Client: My minibinder covers a patch of strands and loops on a periplasmic/exported protein from Proteus. What holds it there?

Target: MRRFLLAGMLMVFSFQAFSASLSTVSKLQFGDEWPFTREEVMLNCRADGAWFVINPATLVQYPLNDIAMTQMKSGKVNAQLIDVILLADPNDPEKKKSVEAIQSAFKLLCDKN

Starting binder: PESIFDFVKRIINDKGDPEQLERAARILEFIIQILIEDGGDPEELEEAEELLEEIEELLAAAA

Predicted structure:
Amino acid sequence: MRRFLLAGMLMVFSFQAFSASLSTVSKLQFGDEWPFTREEVMLNCRADGAWFVINPATLVQYPLNDIAMTQMKSGKVNAQLIDVILLADPNDPEKKKSVEAIQSAFKLLCDKN
Amino acid sequence: PESIFDFVKRIINDKGDPEQLERAARILEFIIQILIEDGGDPEELEEAEELLEEIEELLAAAA
């Protein structure tokens, strides 16, 4: 009987479960709902519930929810306003594109059960 | 969505491009800091540290 193989499979399973708190997303995955000026970003769901979008080339962080925004404003996290990386709304150039599709991705990423 | 480790492994597999390897190292250092601050899984932290060591070896070999 190969009990050692079960231990190895458990390690692989554990690894896959932990990749959910950090991921990458791209314009190709979201199509027209993609709101960012860049074509690829990282998403990070912090343990305290803060949601950050991250530019993988510069590692600049952008808060997407109120918890993350509060952390930026208090100086706890060095971040910039997400508006600086948002595309203009194609139907109203005075507004920024909606981030609702990205918020939905964060809900799936951060689902702890 | 692509896992962050699969993203980093793709960069490593581009065979010894020092600029891409240095970028991957910075991303891993960032990931390691997040895992430490959040009390992340020790196994995931170990994988991040092992990938960083592999990148440093590749950069040394490319120099």

Consultant: All the structures and binding effects I describe are computed predictions, not laboratory measurements. Binder I4, F30 and I31 cover a hydrophobic surface that includes target L22, M42, I54 and L59. Binder E2 pairs its backbone with target T24, and binder R10 forms a salt bridge with target E40. Binder I34 rests against target R46, which forms salt bridges with binder E37 and D38.

Client: What happens with P to L at position 1 and E to V at position 44?

Consultant: Predicted affinity falls sharply. Originally, the binder's terminal P1 only grazes target S23 through V25 and Q29, while E44 in helix 3 brushes target S19. The variant cannot be placed reliably, and those faint contacts don't explain why.

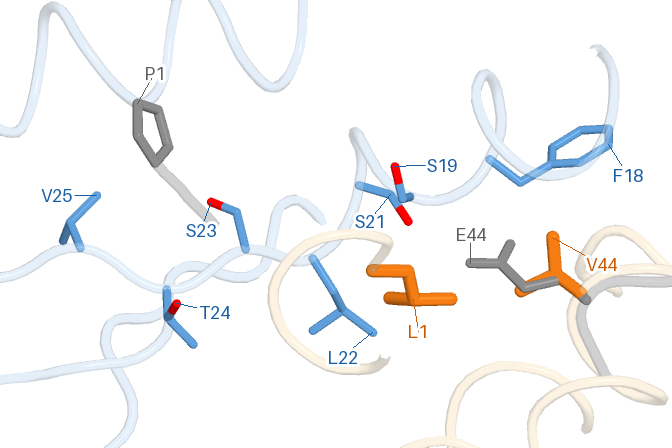
P to L at position 1 and E to V at position 44 are overlaid on the earlier pose near target S19 and V25, with old side chains gray, new ones orange and target residues blue. Throughout, dashed lines are the polar contacts of just the one model drawn; a bond that most other predictions lack is treated as absent in the text.

Client: How about E to R at position 29 with I to T at position 31?

Consultant: Predicted affinity rises, making this the parent sequence. Both sit in helix 2. Position 29 has no lasting target contact either way, and the smaller, polar T31 meets target L22 as isoleucine does. Neither mutation can be credited alone.

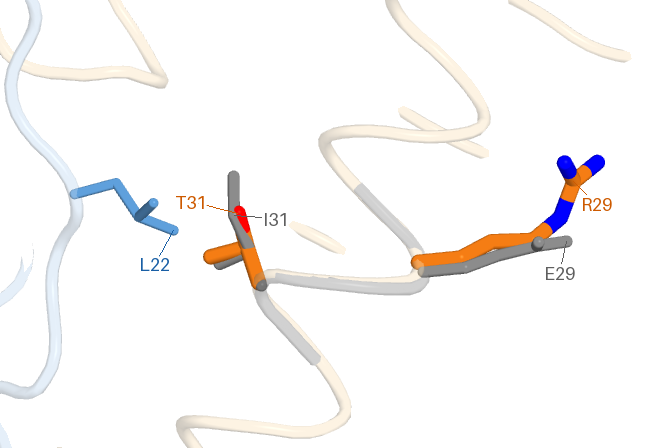
I to T at position 31 and E to R at position 29 appear with target L22.

Client: And P to M at position 1 with G to P at position 16?

Consultant: This pair raises predicted affinity and is kept. Where P1 leans on target V25, M1 also reaches target S23, A105 and L109. Loop position 16 stays off the interface. Methionine's long, flexible chain plausibly suits this largely nonpolar patch, though the new proline may contribute.

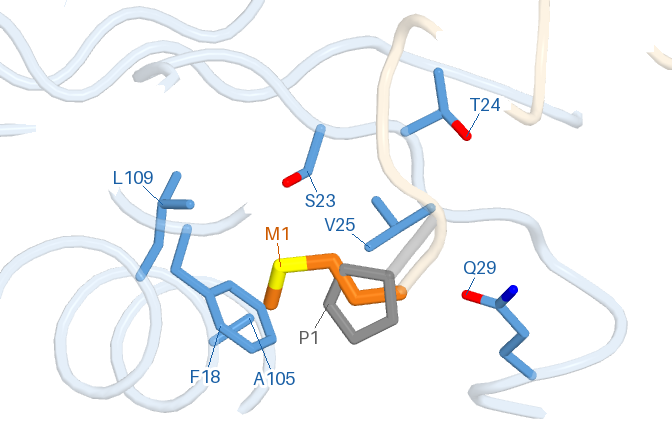
P to M at position 1 is shown with target S23, V25, A105 and L109.

Client: What does I to V at position 55 do?

Consultant: Predicted affinity holds about level, so the parent sequence stays. Neither side chain engages the target from helix 3. A hydrogen bond between binder E44 and target S19 disappears, apparently at little cost.

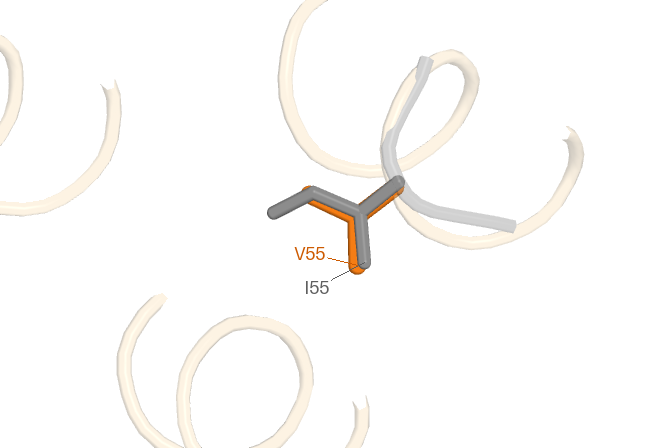
I to V at position 55 has no target residue close enough to draw.

Client: What about I to L at position 34 with E to A at position 37?

Consultant: Predicted affinity falls, and the variant is dropped. In helix 2, L34 keeps contact with target R46 and adds target L22, but A37 cannot form glutamate's salt bridge to R46. That lost charge pairing is a likely cause, although leucine's shape could matter too.

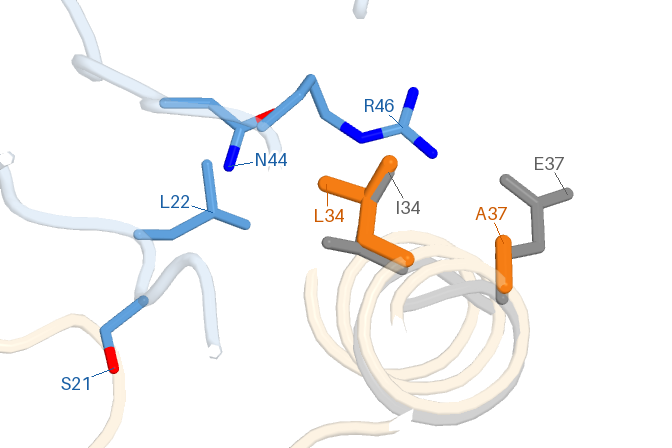
I to L at position 34 and E to A at position 37 appear beside target L22 and R46.

Client: And F to G at position 30?

Consultant: There is a steep fall in predicted affinity. From helix 2, F30 nestles among target L22, M42, I54, L59 and Q61; with glycine, no dependable binding arrangement emerges. Removing the ring probably empties the interface's hydrophobic center and may loosen the helix.

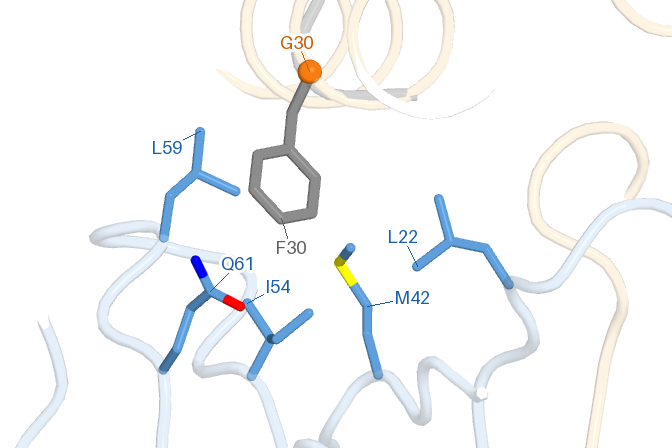
F to G at position 30 is overlaid on the earlier pose among target L22, M42, I54, L59 and Q61.

Client: How does F to K at position 5 fare with L to Y at position 35?

Consultant: Predicted affinity rises, and both carry forward. Position 5 in helix 1 has no stable target partner before or after. In helix 2, L35 only skims target A20, whereas Y35 lies against A20 and L22. The broad ring may cover that surface better, but its effect isn't isolated. Binder M1 also gains target L108.

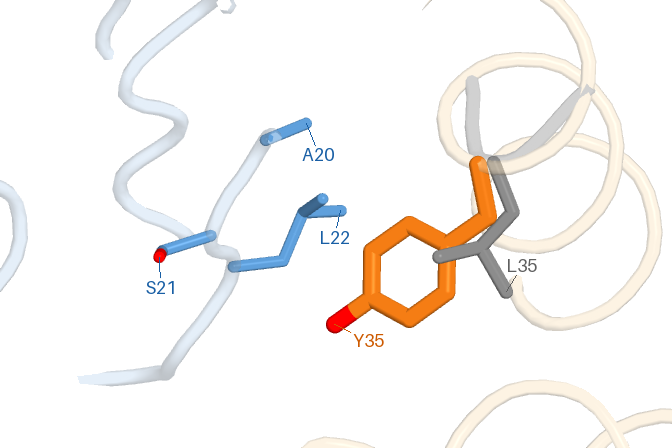
L to Y at position 35 is shown with target A20, S21 and L22.

Client: What about T to I at position 31 with Y to L at position 35?

Consultant: Predicted affinity falls a long way, so T31 and Y35 stay. Position 31 still meets target L22, but L35 scarcely reaches target A20 or L22, and binder G39 loses its backbone hydrogen bond with A20. This fits a useful role for tyrosine without excluding one for threonine.

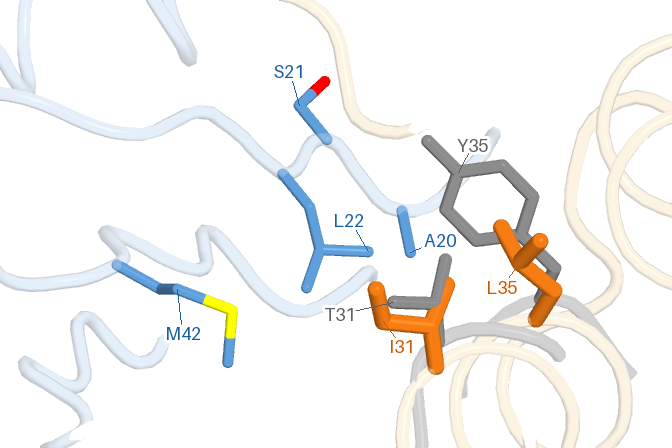
Y to L at position 35 and T to I at position 31 appear with target A20, L22 and M42.

Client: And K to D at position 15?

Consultant: It raises predicted affinity and joins the parent sequence. This loop position goes from positive to negative without engaging the target in either form, so the contacts offer no explanation.

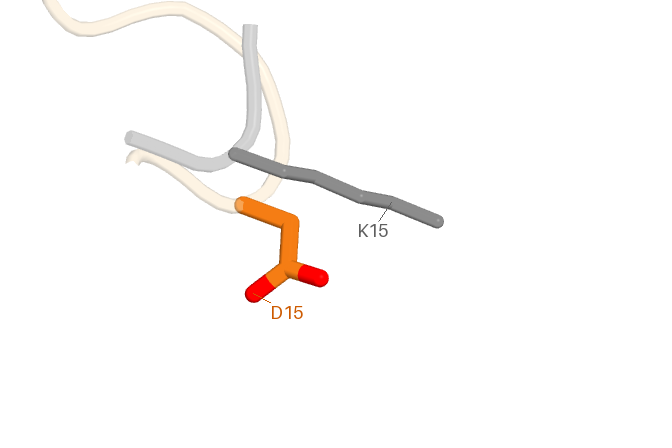
K to D at position 15 is shown with no target residue in drawing range.

Client: What comes of I to T at position 34 with E to R at position 46?

Consultant: Predicted affinity falls heavily. Binder I34 now spans target L22, N44 and R46, while T34 retains only the arginine. The binder's own position 46, in helix 3, stays out of contact. The binder also shifts, and its Y35 leaves target A20.

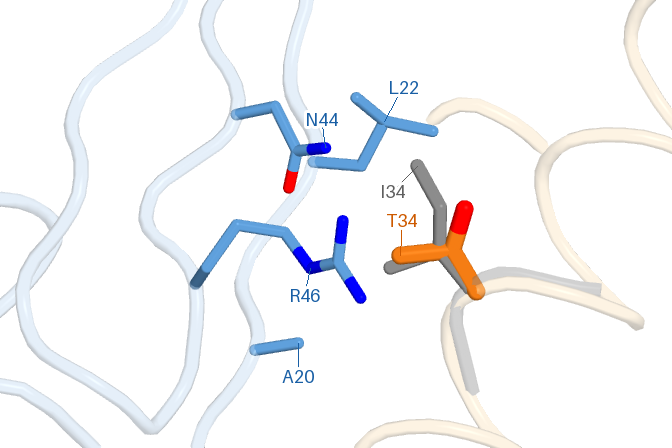
I to T at position 34 appears with target A20, L22, N44 and R46.

Client: And Q to K at position 33 with I to T at position 34?

Consultant: Again, predicted affinity falls sharply. Position 33 in helix 2 has no persistent target contact as either residue, and T34 gives up target L22 and N44. Suspicion points to the shared threonine.

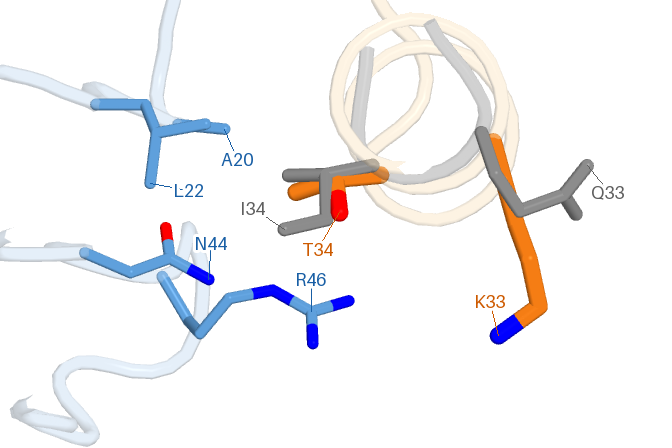
Target L22, N44 and R46 are drawn around I to T at position 34.

Client: How about D to P at position 38 with D to E at position 41?

Consultant: The fall in predicted affinity is large, and the binder's placement becomes uncertain. D38, ending helix 2, touches target A20, forms a salt bridge with target R46 and hydrogen bonds to the backbone of target A47. Loop residue D41 has no regular target partner. Proline can supply neither polar interaction and may distort the helix, making it the likelier cause.

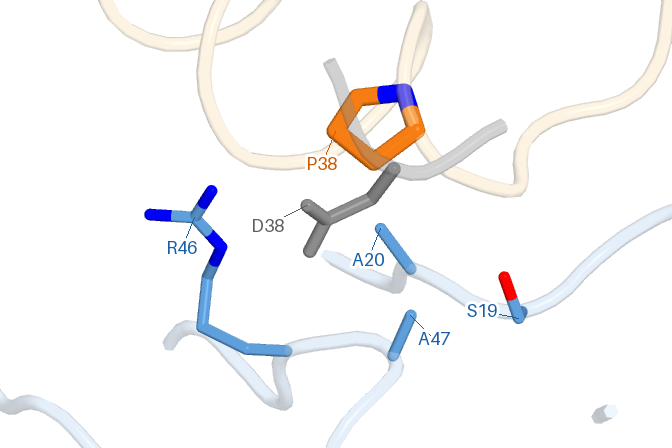
D to P at position 38 is overlaid on the earlier pose near target A20, R46 and A47.

Client: What does I to T at position 34 do alone?

Consultant: Predicted affinity falls steeply, so this mutation suffices. T34 keeps target R46 but loses L22 and N44. Binder Y35 also loses target L22, and binder G39 its hydrogen bond with target A20. Threonine is branched like isoleucine, but seems too small and polar to fill this space.

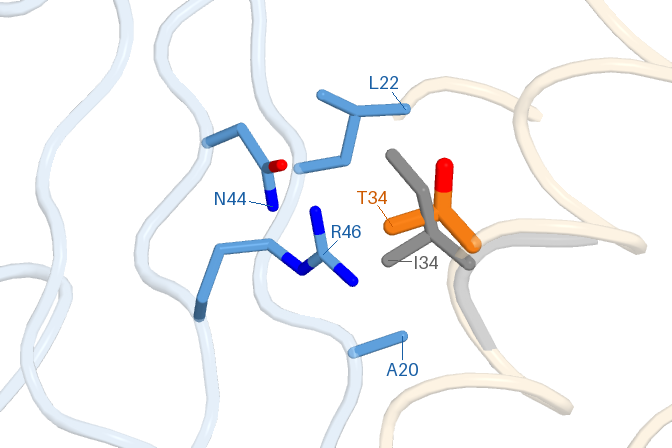
I to T at position 34 is shown beside target A20, L22, N44 and R46.

Client: And I to T at position 34 with I to V at position 55?

Consultant: Predicted affinity falls far below that of the parent sequence. T34 again holds only target R46, and binder Y35 comes off target A20 and L22. Position 55 remains away from the interface.

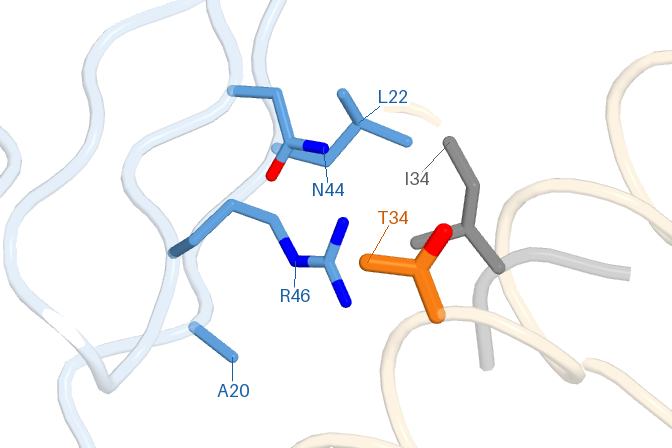
Target A20, L22, N44 and R46 accompany I to T at position 34.

Client: What about E to R at position 19 with I to T at position 34?

Consultant: This brings a large fall in predicted affinity. Position 19 in helix 2 has no lasting target contact either way, and T34 loses target L22 and N44. The binder shifts, bringing its T31 and Y35 against target F18, which apparently doesn't compensate.

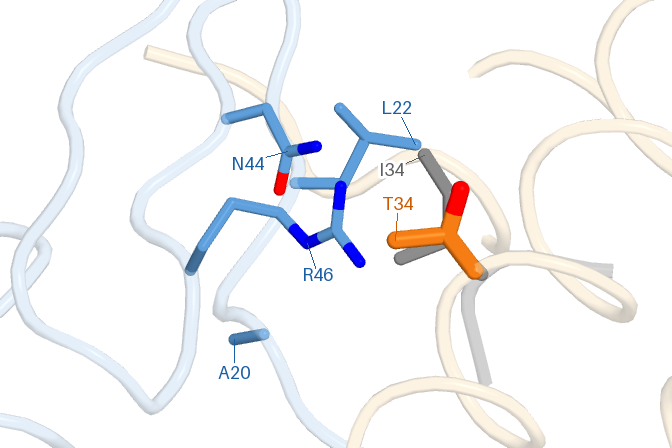
I to T at position 34 appears near target L22, N44 and R46.

Client: And I to T at position 34 with E to A at position 57?

Consultant: Predicted affinity falls sharply here too. Neither residue at position 57 in helix 3 engages the target. T34 keeps only target R46, and binder Y35 loses target A20 and L22, suggesting that I34 helps seat its neighbor.

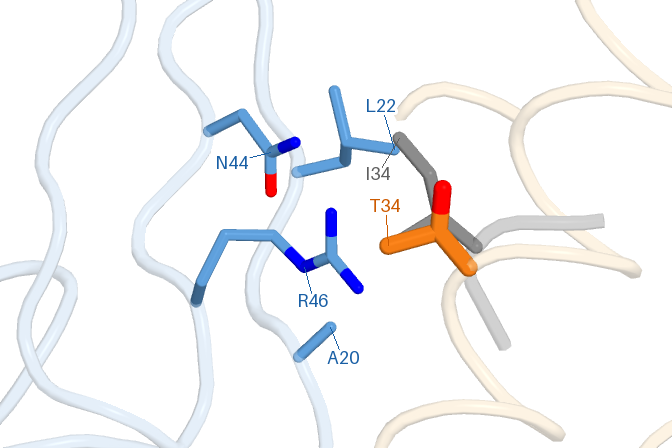
I to T at position 34 is drawn with target A20, L22, N44 and R46.

Client: Which design comes out best?

Consultant: The parent sequence that gains D15, which also carries M1, K5, P16, R29, T31 and Y35. Its predicted affinity is far above the starting binder's, and its interface is modelled with confidence.

Final binder: MESIKDFVKRIINDDPDPEQLERAARILRFTIQIYIEDGGDPEELEEAEELLEEIEELLAAAA

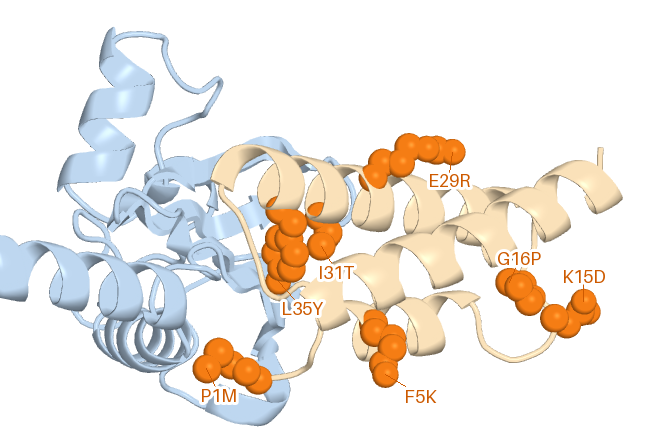
The final complex shows the target in pale blue and the binder in pale orange, with side chains that differ from the start as orange spheres.

Client: So what does this target want from a binder?

Consultant: The predictions favor a hydrophobic center with polar anchors around it. Binder F30 supplies an aromatic ring over target L22, M42, I54 and L59, supported by binder I4 and I27. Position 34 needs a nonpolar side chain like isoleucine between target L22 and R46. Flexible M1 near target V25 and L109, small T31 against target L22, and aromatic Y35 over target A20 are also favored, though each arrives with another mutation.

Around that center, the favored design keeps acidic E37 and D38 at target R46, basic R10 at target E40, and backbone hydrogen bonds from E2 and G39 to target T24 and A20. Binder D15 is favored for reasons the contacts don't reveal. The predictions argue most clearly against glycine at binder position 30 and threonine at 34 and, less directly, against removing the acids at 37 and 38 or the ring at 35.